# Nanobody substitutions against a Nitrospira chemoreceptor zinc-binding domain-containing protein

Target sequence: MSNIIEQIDKAIGAHGAWKVKLRQNIDGTLALVPAEVGVDNRCEFGKWLYSLAGTPAASDPYYKEILELHKAFHKVAATVVTKVQSGDKPGAEASIGLKGDYTAASSKLTAKMMEWKRTAPKAA

Starting nanobody, numbered sequentially: QLQLVESGGGLVQAGGSMRLSCAASGSISSYTMGWHRQAPGKQRELVAAIMLGIPDYDDSVKGRFTISRDNTKNTVYLQMNSLKVEDTAVYYCARATYYGYNFAYWGQGTQVTVSS

Here is the predicted structure of the unmutated complex.
């Protein structure tokens, strides 16, 4: 509970940087694996979220919603990588573009993280 | 408080070019910057954004508009080429709260009018 704000700040930065990784994957300068990208429990934020299971924080509606949005974010990111592997570079580019589904998932997650940060208990 | 001030708008003939500038009162280097536009009677729409050095464009302006930034001057630019009458709008510079497209800080806007 006491470090929710710090974890959210780190997560917004780390998940924003996924745009760079996906652009590099599309450009062929970074190899990514869909199964590795698509899991929500290997990044630092995901590990932290799951570490809260069984604590009072896990009962917070913001936690529950962010857990689902975070899963959705990783799933969409993995679909970009799958599109690149299957030769659908235009589809991958559209997904990370202004109106794409990656962009929508990223924006929903970030917006909810900011809401949780605003309402989270401050450290004692 | 962060302030964004647009300049460079005005009247231009169709087919012409215009460059918009957006001066920020503070650092922009770690933030998504974007240009939105609002035509009369329409909703404001995002037309260009740059995040971590990666530009993205709405389909209606791809190949004609270029967003760029100069972090040492805290300035964002929108180069608009091959302008069309439908590009007529008030153009707003915006900064997100962080990365992503959650824009929270806005300029006053600059009018761009494209005549035929």
């Amino acid at each position: 509970m006491s470090n929710i704000i710090e974890q959210i700040d780190k997560a917004i930065g780390a998940h924003g940087a996924w745009k760079v990784k996906l652009r590099q994957n599309i450009d062929g300068t970074l190899a990514l694996v869909p199964a590795e990208v698509g899991v929500d429990n290997r990044c630092e934020f995901g590990k932290w979220l799951y570490s809260l299971a069984g604590t009072p924080a896990a009962s917070d509606p913001y936690y529950k919603e962010i857990l689902e949005l975070h899963k959705a974010f990783h799933k969409v990111a993995a679909t970009v990588v799958t599109k690149v592997q299957s030769g659908d570079k235009p589809g991958a580019e559209a997904s990370i573009g202004l109106k794409g589904d990656y962009t929508a998932a990223s924006s929903k997650l970030t917006a909810k993280m900011m809401e949780w940060k605003r309402t989270a208990p401050k450290a004692a | 408080q962060l302030q964004l001030v647009e300049s460079g708008g005005g009247l231009v003939q169709a087919g012409g070019s215009m460059r918009l500038s957006c001066a920020a009162s503070g650092s922009i280097s770690s933030y998504t910057m974007g240009w939105h536009r609002q035509a009369p009677g329409k909703q404001r729409e995002l037309v260009a954004a740059i995040m971590l050095g990666i530009p993205d464009y709405d389909d209606s302006v791809k190949g004609r508009f270029t967003i760029s930034r100069d972090n040492t001057k805290n300035t964002v630019y929108l180069q608009m080429n091959s302008l069309k009458v439908e590009d007529t709008a008030v153009y707003y510079c915006a900064r997100a709260t962080y990365y992503g497209y959650n824009f929270a800080y806005w300029g006053q806007g600059t009018q761009v009018t494209v005549s035929s």

All structures and binding outcomes here are computed predictions, not measurements.

## CDR2 and its neighbors

Problem: With the starting nanobody as the baseline, what do the substitutions I54E and Y57I do?

Solution: The variant ranks far worse. Binder I54 rests against target K19, V20 and R23, while Y57 only grazes target L98. The variant cannot be placed reliably, so lost hydrophobic packing is only a possible cause.

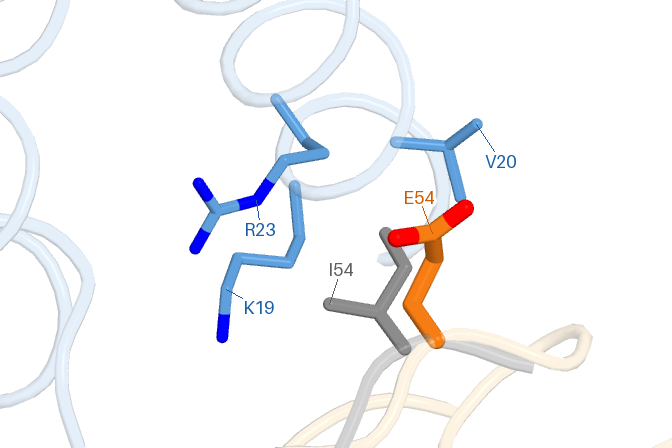
I54E near target K19, V20 and R23, with the old side chain gray, the new one orange and target residues blue. Throughout, dashed lines are the polar contacts of just the one model drawn; the text goes by what most predictions agree on, which may be fewer bonds.

Problem: How do D56E, Y57Q and Y99T fare together?

Solution: Predicted binding is far weaker. In the baseline, D56 forms a salt bridge with target K19, and binder Y99 covers target G13 and G16. A longer acid or smaller threonine might fit these sites poorly, but the new geometry is uncertain.

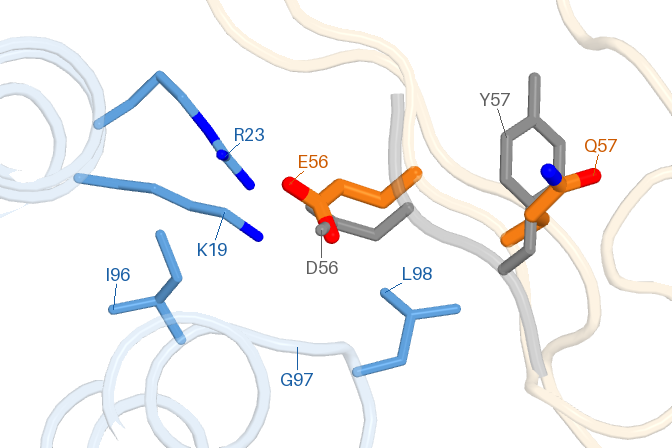
D56E and Y57Q near target K19, G97 and L98.

Problem: What follows from I54W with D58S?

Solution: The predicted effect is strongly negative, and no dependable binding arrangement emerges. Serine lacks the charge that pairs binder D58 with target K99, and tryptophan may crowd the isoleucine's site.

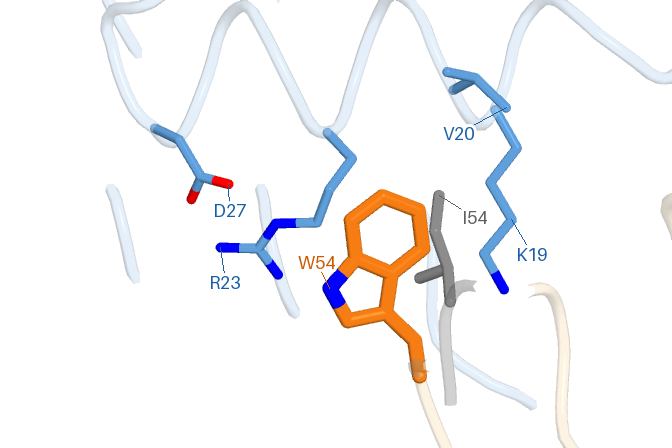
I54W beside target K19, V20 and R23.

## CDR3 along the target helices

Problem: What happens with T97E and Y98N?

Solution: This variant ranks better and becomes the baseline. Binder T97 has no persistent contact, whereas E97 just reaches target M114 and R118, possibly drawn by the arginine's positive charge. Binder N98 keeps the tyrosine's contact with target I12 and adds T110. Either substitution could supply the gain.

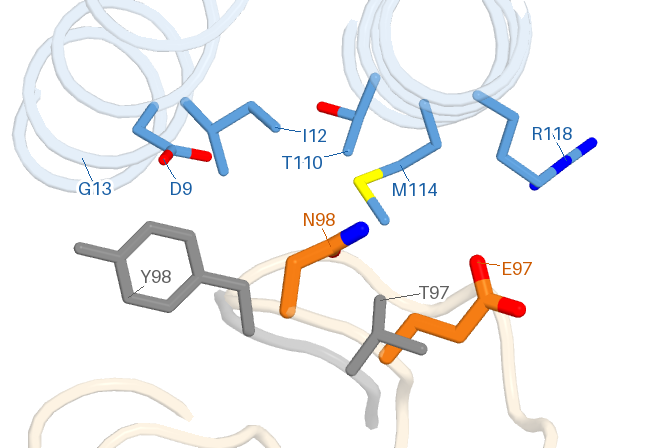
Y98N and T97E near target I12, T110, M114 and R118.

Problem: How does pairing Y57A with N102D compare?

Solution: It gives a much poorer predicted binder, with no trustworthy placement. Binder Y57 brushes target L98, and binder N102 skims target S107, T110 and A111. Such light contacts do not explain the drop.

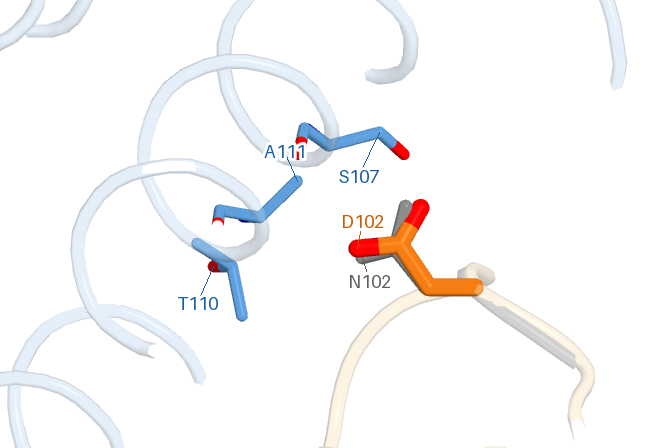
N102D laid onto the earlier design's pose, near target S107, T110 and A111.

## Around target K19, L98 and R118

Problem: What is the effect of S29V, M51E and P55A?

Solution: Predicted binding is stronger, and all three enter the baseline. Where binder M51 simply lies against target K19, E51 forms a salt bridge. Binder Y101 trades a hydrogen bond with K19 for a backbone hydrogen bond to target S107, and Y99 gains packing against target G16. Charge pairing is a plausible cause, since binder positions 29 and 55 make no lasting contact, but it is not isolated here.

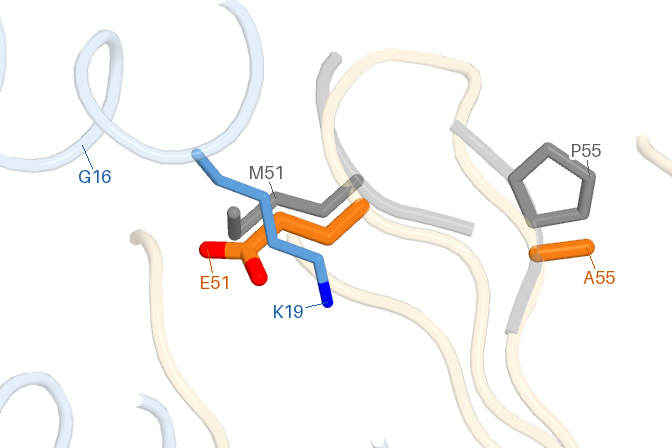
M51E and P55A, with target G16 and K19.

Problem: Where does a variant with Y57P and E97R rank?

Solution: It ranks far worse. Baseline E97 now forms a salt bridge with target R118, and arginine puts a like charge there instead, probably causing repulsion. Binder P57 still grazes target L98, though proline could also strain the backbone.

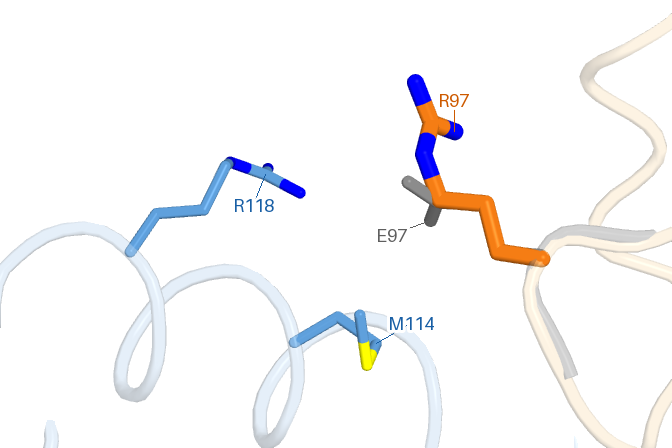
E97R beside target M114 and R118.

Problem: What do L52G, A55P and E97Y do together?

Solution: They weaken predicted binding greatly. Binder Y97 leans on target M114 but forfeits the salt bridge to R118, and G52 retains little of the leucine's contact with target V20. Both losses may matter, while binder position 55 still lacks a stable contact.

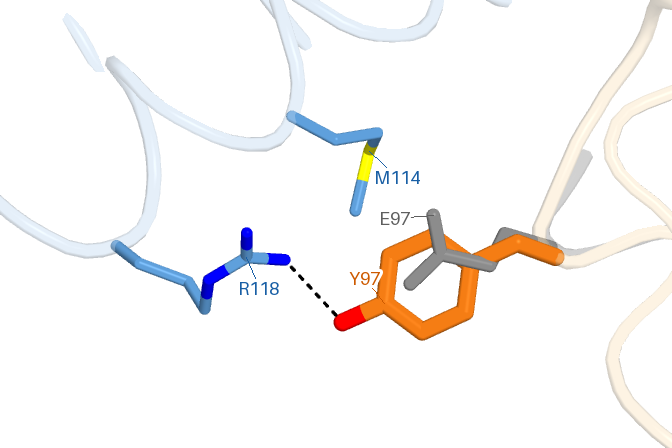
E97Y with target M114 and R118.

Problem: How does the baseline respond to D56W and Y99H?

Solution: The predicted effect is strongly negative, leaving the complex poorly defined. Binder D56 pairs with target K19 and sits against G97 and L98, a setting that may not suit a bulky, neutral ring. Histidine could also disturb the packing of binder Y99 over target I12, G13 and G16.

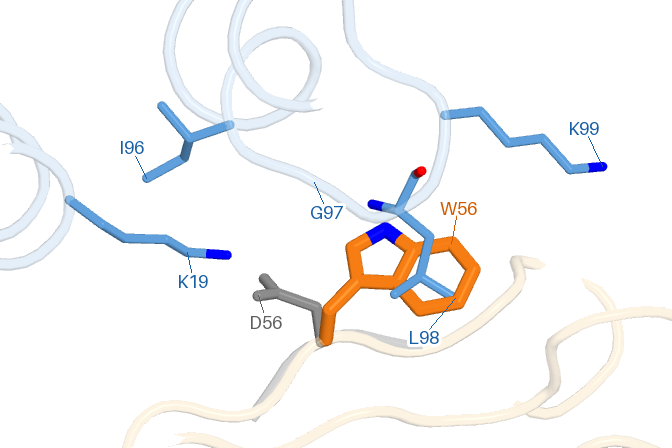
D56W laid onto the earlier design's pose, near target K19, G97 and L98.

Problem: What does Y57I do alone?

Solution: The ranking is about the same, and the baseline keeps Y57. Either side chain only brushes target L98. This tolerance suggests that I54E drives the first variant's drop, although the baseline there is different.

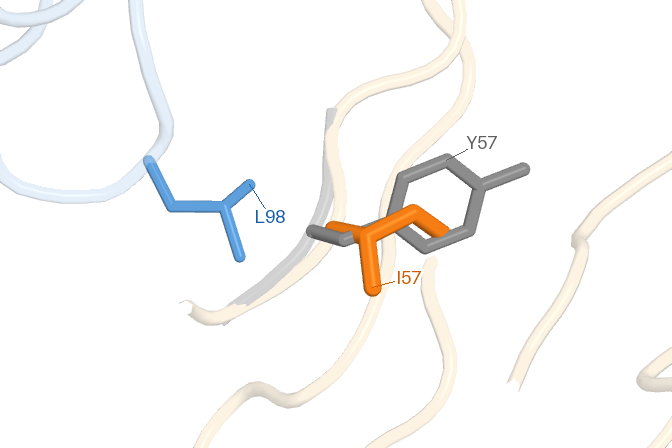
Y57I next to target L98.

Problem: What comes of Y57L, D58V and Y101W?

Solution: The variant is a far poorer predicted binder, and its position on the target is unclear. Valine cannot reproduce the salt bridge from binder D58 to target K99. Tryptophan may also be too large where binder Y101 meets target L98, T103 and S107.

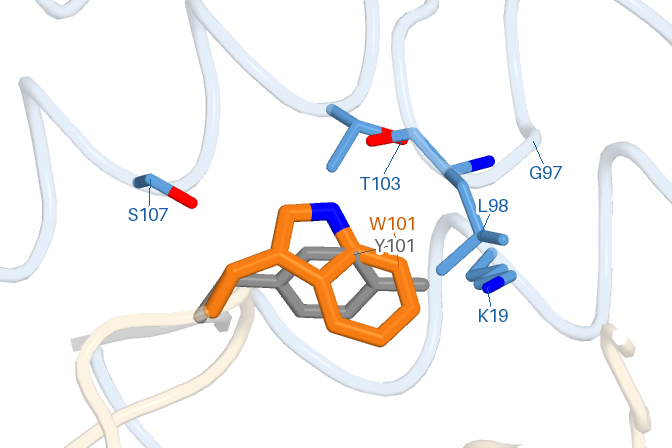
Y101W among target L98, T103 and S107.

## Facing target G16

Problem: How does L52A fare?

Solution: It ranks better and joins the baseline. Binder L52 contacts target V20, whereas alanine settles against G16. Glycine has no side chain, so a small partner may let the loop fit closer to this helix. Elsewhere, binder E97 gains packing with target M114, and Y99 loses it with target G13.

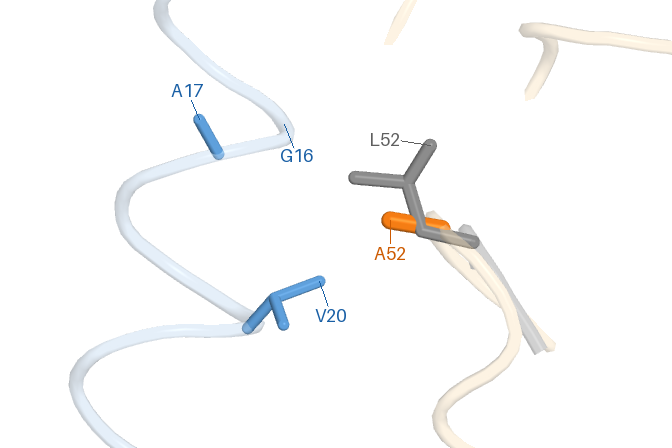
L52A near target G16, A17 and V20.

Problem: What is the result of Y99S?

Solution: Predicted binding is weaker. Serine makes a hydrogen bond to the backbone of target I12 but gives up the ring's contact with G16. A flat ring over that glycine appears to be worth more than the new bond.

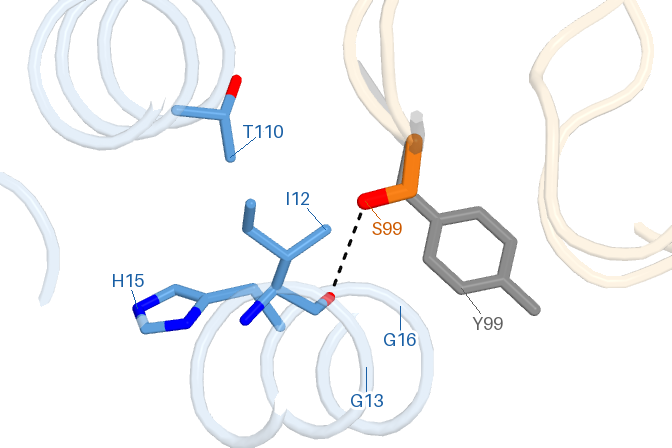
Y99S near target I12, G13 and G16.

## Across CDR2 and CDR3

Problem: How do E51Q, A52T and D56V compare with the baseline?

Solution: The variant ranks far worse and has no credible modelled placement. Both acids that pair with target K19 become neutral, a likely cost. Branched threonine may also fit target G16 less well than alanine.

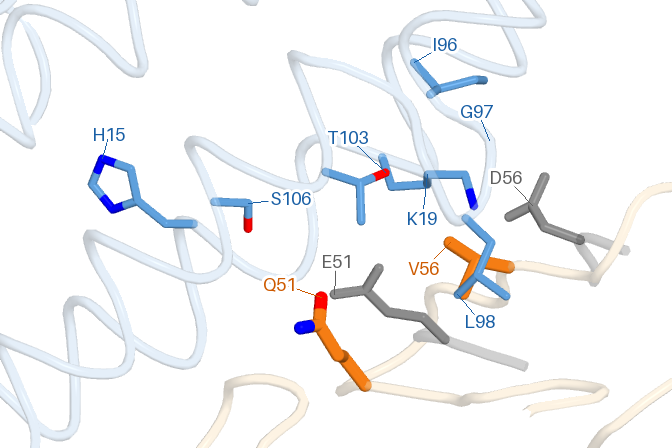
D56V and E51Q around target K19, G97 and L98.

Problem: What happens when E51L accompanies I54L?

Solution: Predicted binding is much weaker. Binder L51 touches target K19 without a salt bridge, while L54 keeps target K19 and R23 and adds V20. Binder A52 loses target G16, and Y101 switches its hydrogen bonding from target S107 to K19. The added packing apparently cannot offset these losses.

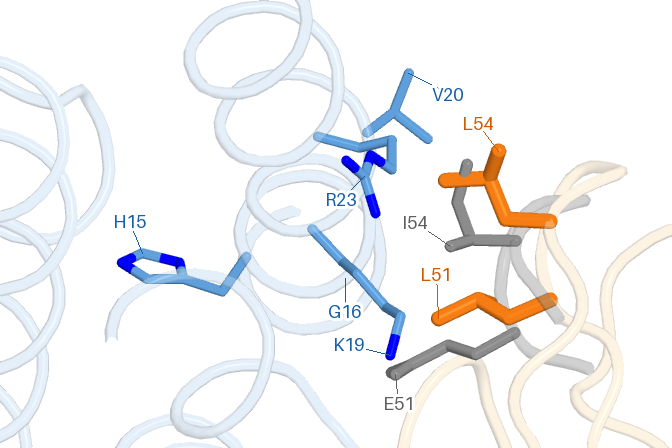
I54L and E51L near target K19, V20 and R23.

Problem: And when E51L accompanies E97S?

Solution: The predicted effect is strongly negative. The salt bridges to target K19 and R118 both disappear, probably the main cost, as binder L51 only skims K19 and S97 holds no regular contact. Binder A52 also loses target G16, and binder N102 loses its hydrogen bond to the backbone of target S107 and its packing with A111.

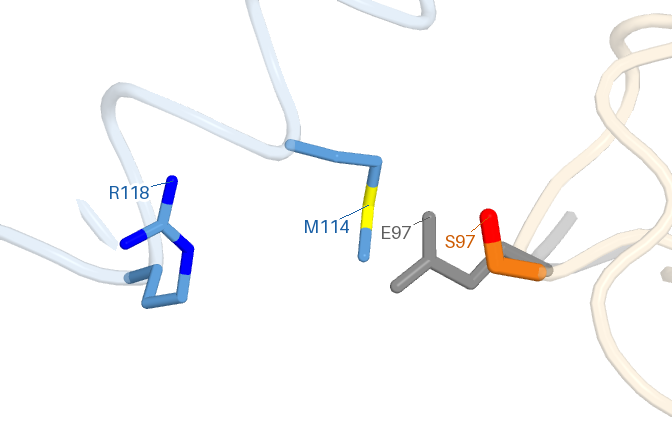
E97S near target M114 and R118.

Problem: What do A52H, I54F and Y101L produce?

Solution: They yield a much poorer predicted binder. Binder L101 preserves the tyrosine's contacts, but H52 meets target V20 instead of G16, and F54 meets target V20 and R23 while leaving K19. Binder E51 also loses its salt bridge to K19, suggesting that the larger rings disturb CDR2.

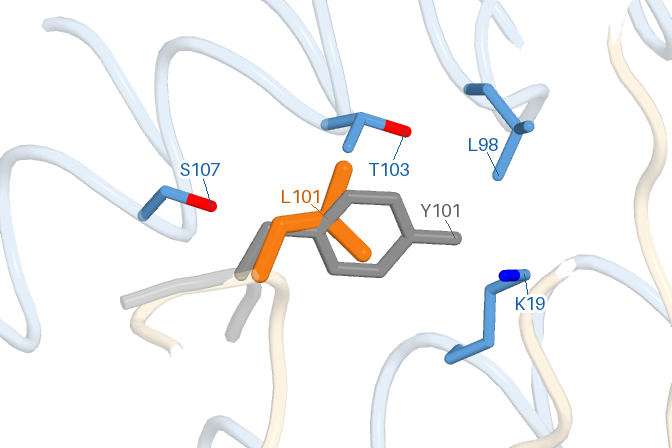
Y101L among target L98, T103 and S107.

Problem: Where do E51L, A52L and I54L leave the design?

Solution: It ranks far worse. Binder L52 and L54 both reach target V20, but L51 makes only glancing contact with target G16 and K19. Binder Y101 and N102 also lose their hydrogen bonds to target S107. Hydrophobic contact again seems a poor replacement for the K19 salt bridge.

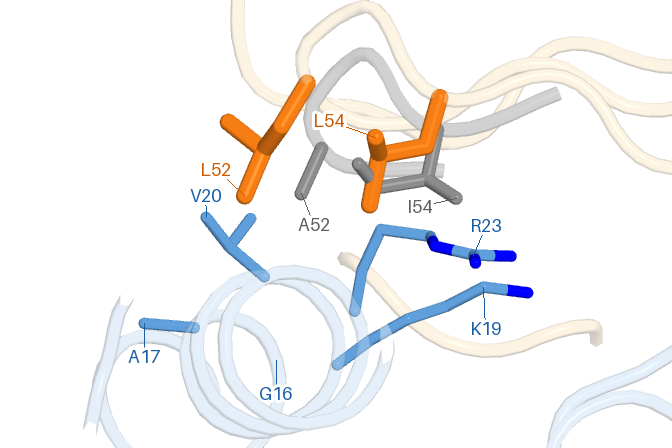
I54L and A52L near target G16, K19, V20 and R23.

## The whole interface

The best design carries S29V, M51E, L52A, P55A, T97E and Y98N. It ranks far better than the start, and its interface is predicted with confidence.

Final nanobody: QLQLVESGGGLVQAGGSMRLSCAASGSIVSYTMGWHRQAPGKQRELVAAIEAGIADYDDSVKGRFTISRDNTKNTVYLQMNSLKVEDTAVYYCARAENYGYNFAYWGQGTQVTVSS

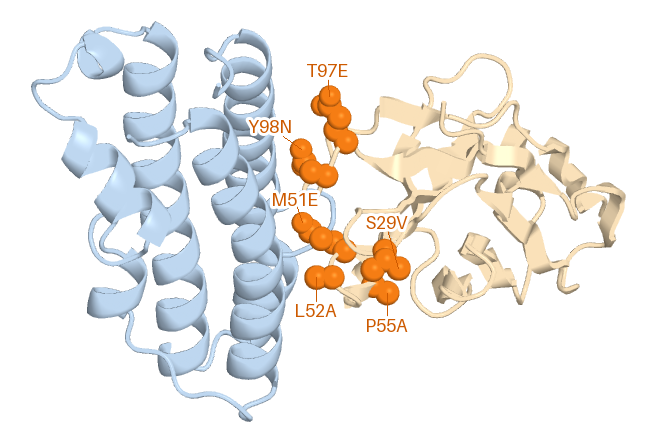
The final complex, with the target pale blue, the binder pale orange and side chains that differ from the start as orange spheres.

The predictions favor acids facing the target's positive charges: binder E51 and D56 at target K19, D58 at target K99, and E97 at target R118. At target G16 they favor small A52 and aromatic Y99 on the binder, each supported by a single substitution. The other preferences are less certain, because they rest on combined changes or modelled contacts alone.

The favored design also keeps hydrophobic binder I54 against target K19 and R23, and binder L46 and Y101 against target L98. Compact, neutral polar side chains complete the interface, with binder N98 at target I12, T110 and M114, and binder N102 at target S107 and A111. Binder position 57 tolerates isoleucine.

The predictions argue against neutralizing or reversing the binder's interface acids, adding bulk at 52, placing an acid or large ring at 54, and shrinking Y99 to serine.